The target is a bacterial DUF4160 domain-containing protein.

Target sequence: MPTILRIGSFRFHFYSDEGKEPAHIHVATHDGECKFWLTPIQLANNINVKPHDIREIEILVFENSKLLIEKYYEYHPNNK

Starting minibinder sequence: MSDDEKIDAVFEERDRVEREFRARNGYDDYGIYYGSDDPYVKEYQARLRKIYEKLQRLFERRMERKKAEELS

Structure prediction before any mutation:
Amino acid sequence: MPTILRIGSFRFHFYSDEGKEPAHIHVATHDGECKFWLTPIQLANNINVKPHDIREIEILVFENSKLLIEKYYEYHPNNK
Amino acid sequence: MSDDEKIDAVFEERDRVEREFRARNGYDDYGIYYGSDDPYVKEYQARLRKIYEKLQRLFERRMERKKAEELS
Repeated sequence: MPTILRIGSFRFHFYSDEGKEPAHIHVATHDGECKFWLTPIQLANNINVKPHDIREIEILVFENSKLLIEKYYEYHPNNK
Repeated sequence: MSDDEKIDAVFEERDRVEREFRARNGYDDYGIYYGSDDPYVKEYQARLRKIYEKLQRLFERRMERKKAEELS
């Protein structure tokens, strides 16, 4: 489960054994974990991540979207 | 209104939509539940889609402006 980016307490990562899905990123926090689709960006799921943290994560996803998409396809080359 | 102020306003719109959705149906904190056939959930997802489209455009403009400022 590689960490792609760590900002403060947020850990942006992929799972190694994901099926064929659109490009996405998982973000772990102290409280839980959320998932964002990347093409286009949209919150996909939230497990116990607080609203304030979700907003911070949304900003970071928008700011880093190009990198996250590039890393997604490097990690999941068959999902192109 | 600056791009940052526009972005903040769109996030506030997102927060209102989320509060309305949760208040009506008791869904979990701050999540999107995909795969539902419930028309209310589908409407909510469509509203969020439009909100994220606005955010995408605003963040792209902000990034382009920062790039132009660095080149000047």

All structures and binding changes described here are computed predictions, not measurements.

Introduced into the starting binder, Y30N+Y52V+L55K gives a predicted affinity that is severely compromised. Originally, Tyr30 rests against target Pro51 and Leu55 against target Phe62. Tyr52, on binder helix 3, lies across target Ile41, Gln42, Leu43, Glu58 and Phe62 and hydrogen-bonds to Glu58. The variant cannot be placed reliably on the target, probably because so much nonpolar surface is removed at once. The starting design remains the current lead.

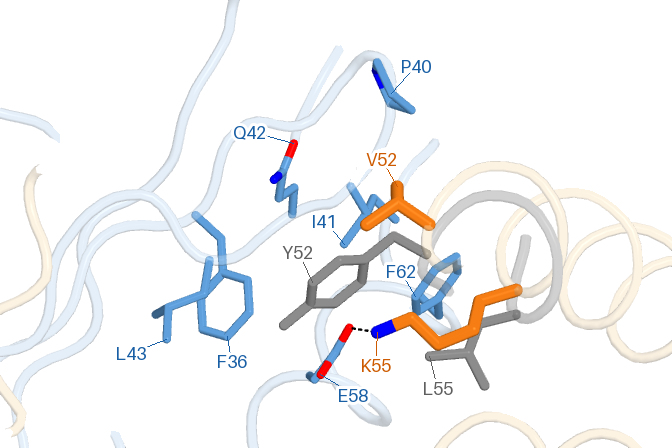
Y52V and L55K near target Ile41, Gln42, Leu43, Glu58 and Phe62, with old side chains gray, new ones orange and target residues blue. Throughout, dashed lines are the polar contacts of just the one model drawn; the discussion ignores those that don't recur across predictions.

If you make Q45R+F59V in this binder, predicted binding goes down. Binder position 45 only grazes target Gln42 as either residue. Phe59, on helix 3, covers target Ile59, Phe62 and Glu63, whereas the smaller valine reaches only Phe62, which plausibly explains the decline. The salt bridge from binder Asp8 to target Arg55 also disappears.

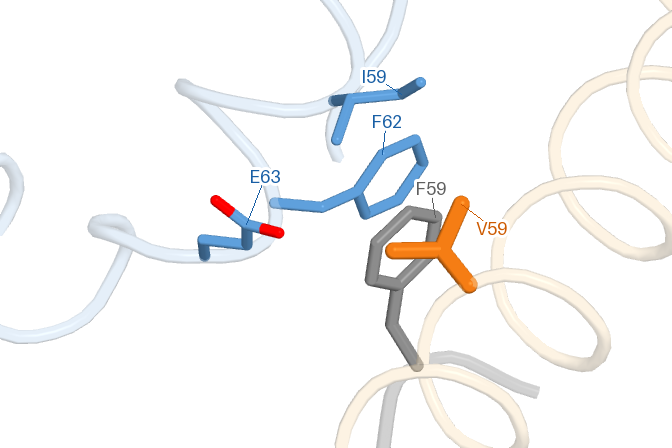
F59V beside target Ile59, Phe62 and Glu63.

Here L48Q+Y52R sharply lowers predicted binding. Leu48 only brushes target Gln42, so the likelier cause is the loss of Tyr52. Arginine could in principle pair with target Glu58, but it cannot supply an aromatic ring for the surrounding nonpolar surface. No dependable binding mode emerges.

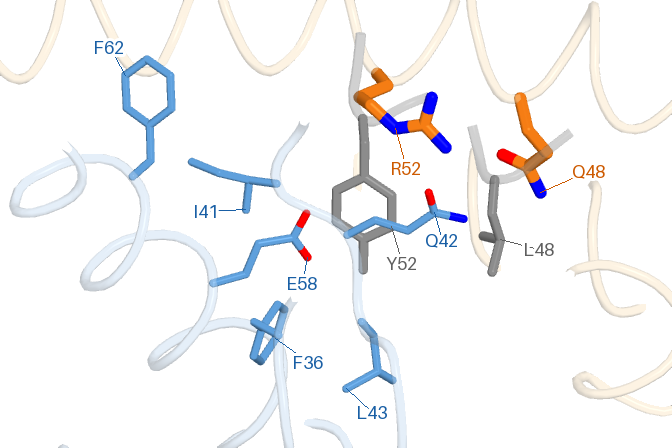
Y52R and L48Q near target Phe36, Ile41, Gln42, Leu43, Glu58 and Phe62.

Assuming the binder acquires Y33Q+R62E, the complex is expected to be less stable. Tyr33, on helix 2, has no consistent contact in the current lead, while Arg62, on helix 3, forms a salt bridge with target Glu63. Reversing that charge would turn attraction into repulsion, though the variant's placement is too uncertain to confirm it.

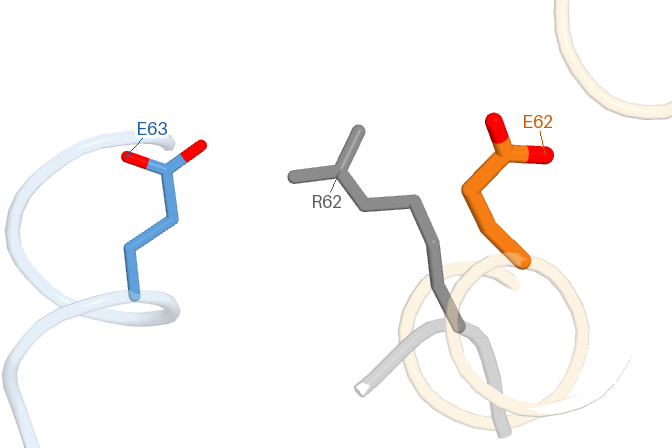
R62E beside target Glu63.

The prediction is that D15E+Y34F+L55E greatly weakens binding. Asp15 is at the fringe of target Arg55, Tyr34 has no lasting contact, and both substitutions are conservative. L55E is more drastic, putting a carboxylate where leucine meets target Phe62. The variant has no reliable position on the target. Both charged replacements of Leu55 fare badly, although neither is tested alone.

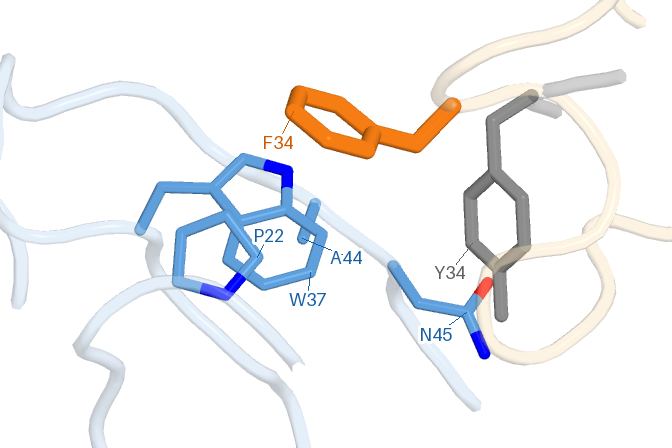
Y34F near target Pro22, Trp37, Ala44 and Asn45.

Introduced into the binder, I32A+Q45V gives an improved predicted affinity. On helix 2, Ile32 leans on target Leu43, while the alanine only skims target Asn45 and Asn46, and binder Tyr34 now meets Leu43. On helix 3, position 45 goes from grazing target Gln42 to forming a backbone hydrogen bond with it. The smaller side chains may let the binder settle better against these target strands. This design becomes the current lead.

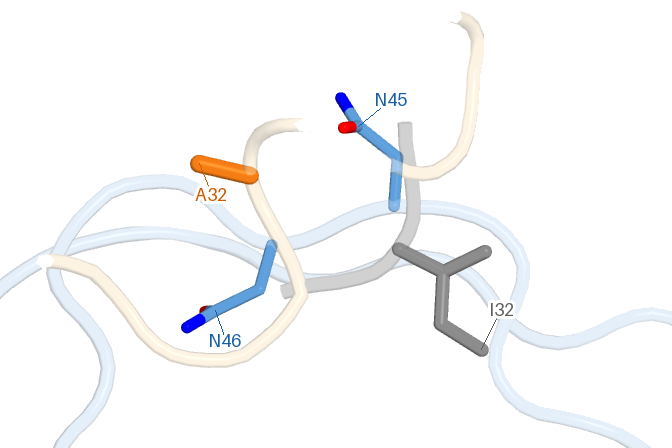
I32A near target Asn45 and Asn46, with the old binder superimposed on the new pose.

If you make D29S+F59P in the current lead, predicted binding drops steeply. Asp29 only brushes target Asn48, but Phe59 covers target Ile59, Phe62 and Glu63. Proline removes that ring and, lacking a backbone NH, probably distorts helix 3 as well. No trustworthy arrangement of the complex is found.

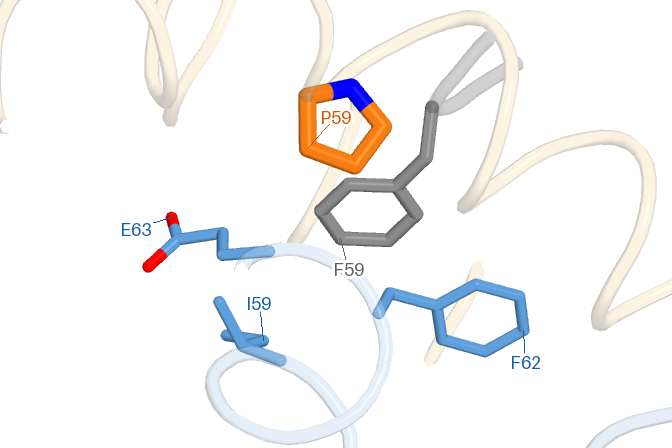
F59P beside target Ile59, Phe62 and Glu63.

Here F11S+F59Y+R62S lowers predicted binding. Phe11, on helix 1, lies against target Arg55, Glu58 and Ile59. Serine still touches Arg55 and hydrogen-bonds to Glu58, but gives up Ile59. Tyr59 keeps target Ile59 and Phe62 but not Glu63, and Ser62 loses the salt bridge to that same glutamate. The binder shifts, and its Tyr30 lets go of target Leu43, Asn46 and Pro51. The new hydrogen bond apparently cannot offset these losses.

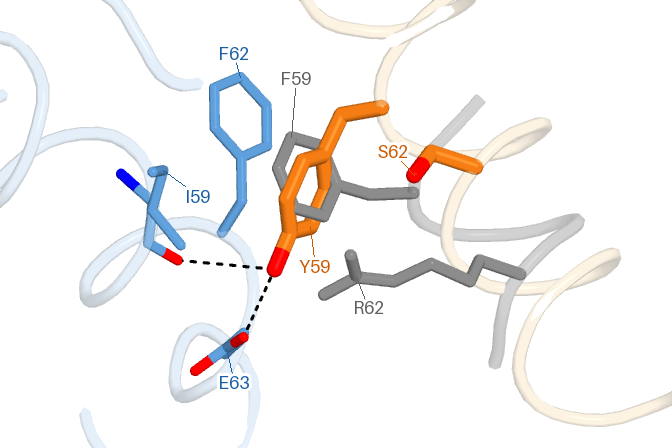
F59Y and R62S beside target Ile59, Phe62 and Glu63.

With D29P, the complex is expected to be less stable. The faint contact between this helix 2 position and target Asn48 vanishes. Neighboring Tyr30 still touches target Asn46 but loses its backbone hydrogen bond there and its contact with target Ile54, while Tyr34 leaves target Leu43. Proline's constrained backbone may be unsettling the whole segment.

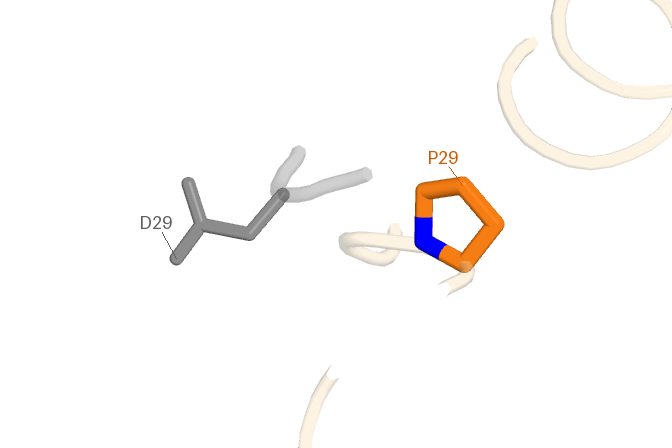
D29P, with the old binder superimposed on the new pose.

R14K+E53L+E64A is predicted to strengthen binding. Like the arginine, Lys14 on helix 1 forms a salt bridge with target Glu58 while sitting near the like-charged target Arg55. On helix 3, Glu53 has no stable contact, but leucine finds a nonpolar partner in target Pro40. Position 64 stays off the interface. Binder Gln56 also gains target Ile41, and Met63 gains target Glu63. The wider helix 3 contact is a plausible cause, though no substitution is isolated. This design becomes the current lead.

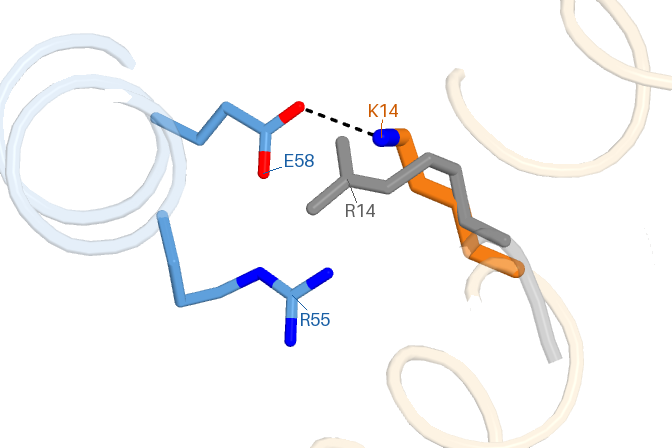
R14K beside target Arg55 and Glu58.

Introduced into the current lead, G31D gives an improved predicted affinity. Gly31, on helix 2, skims target Ala44, Asn45 and Asn46, whereas the aspartate makes no persistent contact. Nearby Tyr33, however, now lies along target Leu43, Ala44 and Asn45, as Tyr52 releases Leu43. The benefit therefore seems indirect: replacing a flexible glycine may favor a backbone shape that presents the Tyr33 ring. This design becomes the current lead.

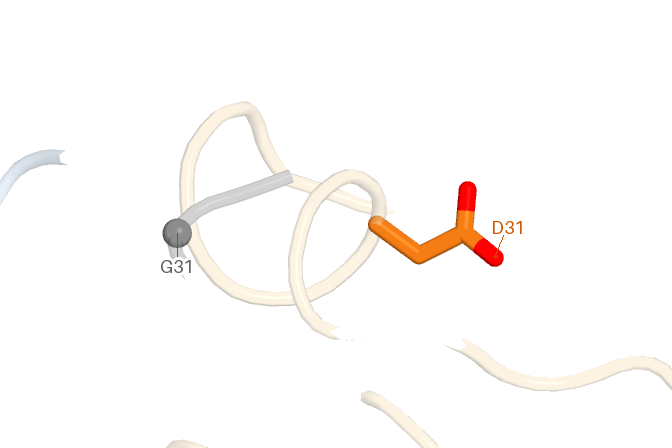
G31D, with the old binder superimposed on the new pose.

If you make V41K+L48M in this binder, predicted binding goes down. Neither helix 3 position holds the target in the current lead, and afterward only Met48 brushes target Gln42. Tyr33 loses target Leu43, Ala44 and Asn45, and new contacts from Tyr34 to target Gln42 and from Tyr52 to Leu43 apparently do not compensate. Why Tyr33 responds is unclear.

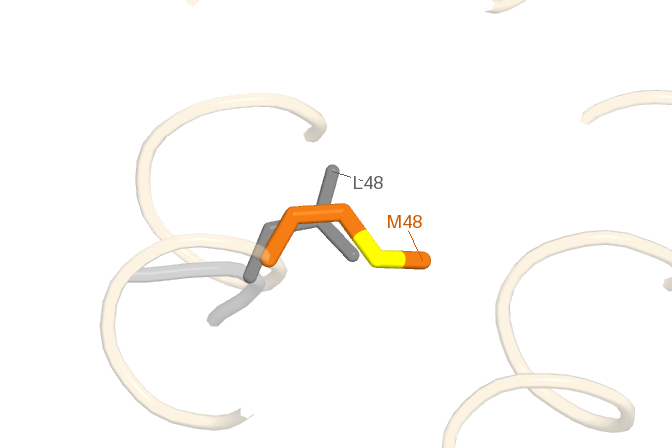
The binder's L48M substitution.

Here E18A+Y33D+L48M lowers predicted binding. Position 18 is off the interface either way, and Met48 again only grazes target Gln42. Tyr33 spans target Leu43 through Asn46, and the short, charged aspartate keeps none of that contact, making it the likeliest cause. Binder Tyr34 steps in at Leu43 and Ala44, covering only part of the stretch.

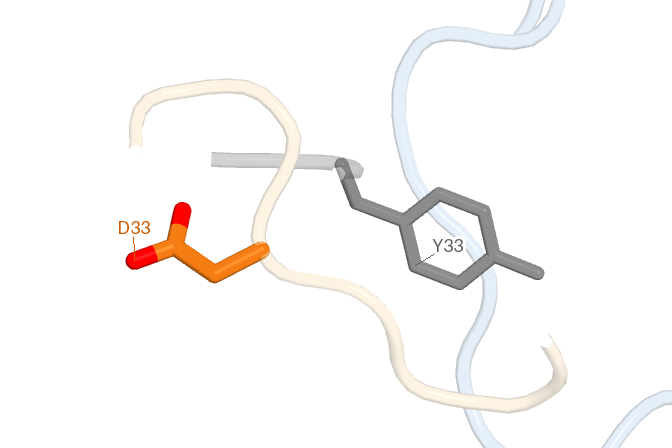
Y33D, with the old binder superimposed on the new pose.

Assuming the binder acquires D3I+K6E, the complex is expected to be less stable. These helix 1 positions have no regular target contact before or after. Tyr33 nevertheless comes away from target Leu43, Ala44 and Asn45, while Tyr30 and Tyr34 move onto Leu43. The contacts do not explain how such remote substitutions cause this.

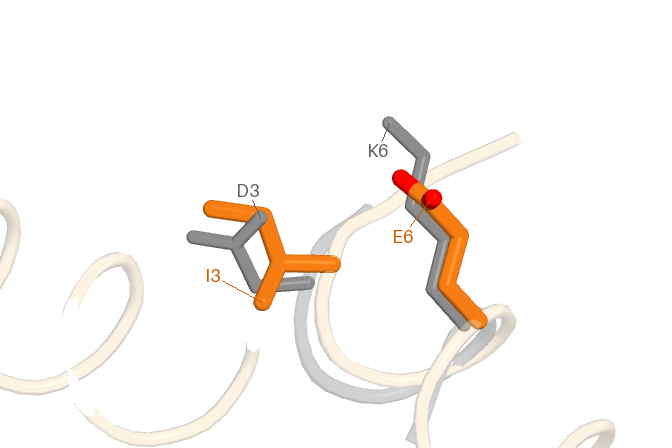
The binder's D3I and K6E substitutions.

The prediction is that F11W+D15E+Y33L greatly weakens binding. Trp11 keeps the phenylalanine's contacts with target Arg55, Glu58 and Ile59 and adds target Phe62. Glu15 preserves the salt bridge that Asp15 now makes with Arg55. Leu33, however, loses the whole stretch from target Leu43 to Asn46, suggesting that nonpolar character alone cannot replace the tyrosine ring. Strain from the bulkier tryptophan could also contribute.

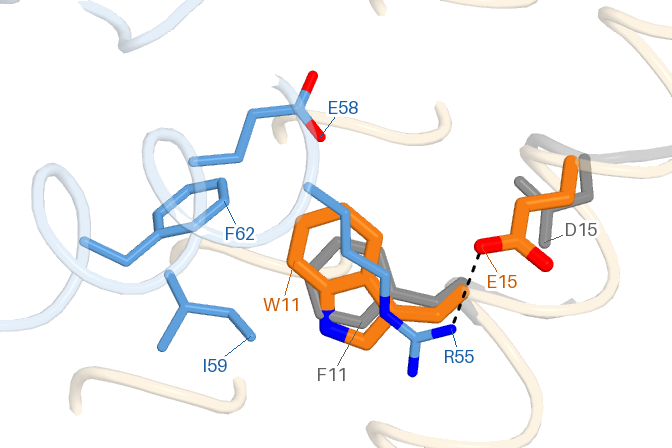
F11W and D15E beside target Arg55, Glu58, Ile59 and Phe62.

Introduced into the binder, E12D gives a compromised predicted affinity. Neither acid engages the target from this helix 1 position, yet Tyr33 loses target Ala44 and Asn45 while Tyr52 regains target Leu43. Aspartate is less favorable in helices than glutamate, which might matter, but the contacts offer no direct explanation.

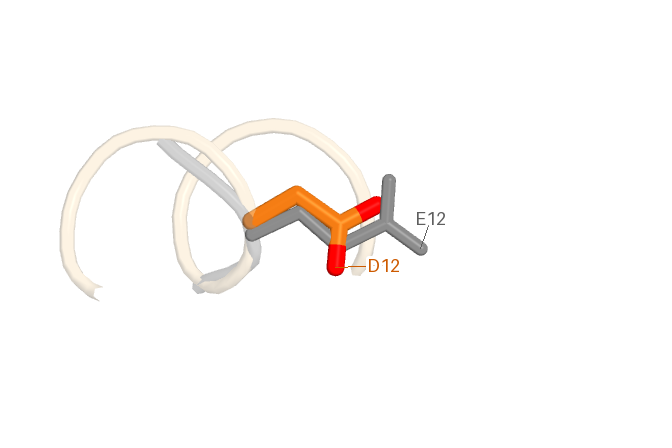
The binder's E12D substitution.

The best design overall carries R14K+G31D+I32A+Q45V+E53L+E64A. Its predicted binding is far better than that of the starting binder, and its interface is modelled with confidence.

Final sequence: MSDDEKIDAVFEEKDRVEREFRARNGYDDYDAYYGSDDPYVKEYVARLRKIYLKLQRLFERRMARKKAEELS

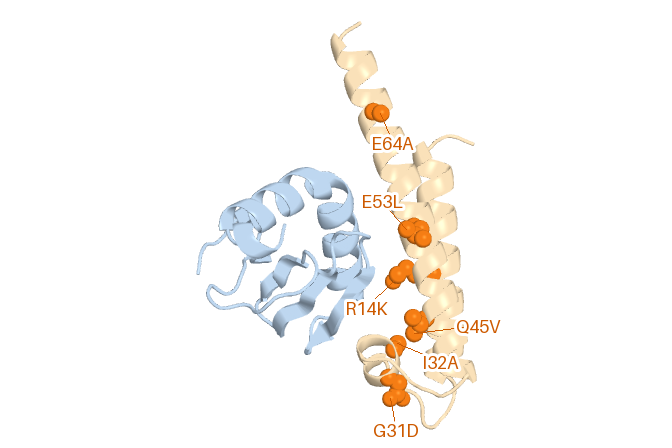
The final complex, with the target pale blue, the binder pale orange and side chains that differ from the start as orange spheres.

The predictions favor a binder that covers the target's helical face with aromatic and nonpolar side chains. Binder Phe11 sits on target Arg55, Glu58 and Ile59, while Tyr52, Leu55, Gln56 and Phe59 gather around target Phe62, with Tyr52 also hydrogen-bonding to Glu58. Complementary charges border this patch: a basic residue at binder position 14 for target Glu58, an acid at 15 for target Arg55, and arginine at 62 for target Glu63.

On the neighboring target loop and strand, the favored arrangement puts Leu53 against target Pro40 and the Tyr33 ring along target Leu43 through Asn46, with Asp31 and a small residue at 32 preceding it in the binder.

The predictions disfavor proline at binder position 29 and, in combination with other substitutions, smaller residues or proline at 59, charges at 52 or 55, and loss of Phe11, Tyr33 or Arg62. Substitutions away from the interface also call for care, since several coincide with Tyr33 slipping off the target strand and with weaker predicted binding.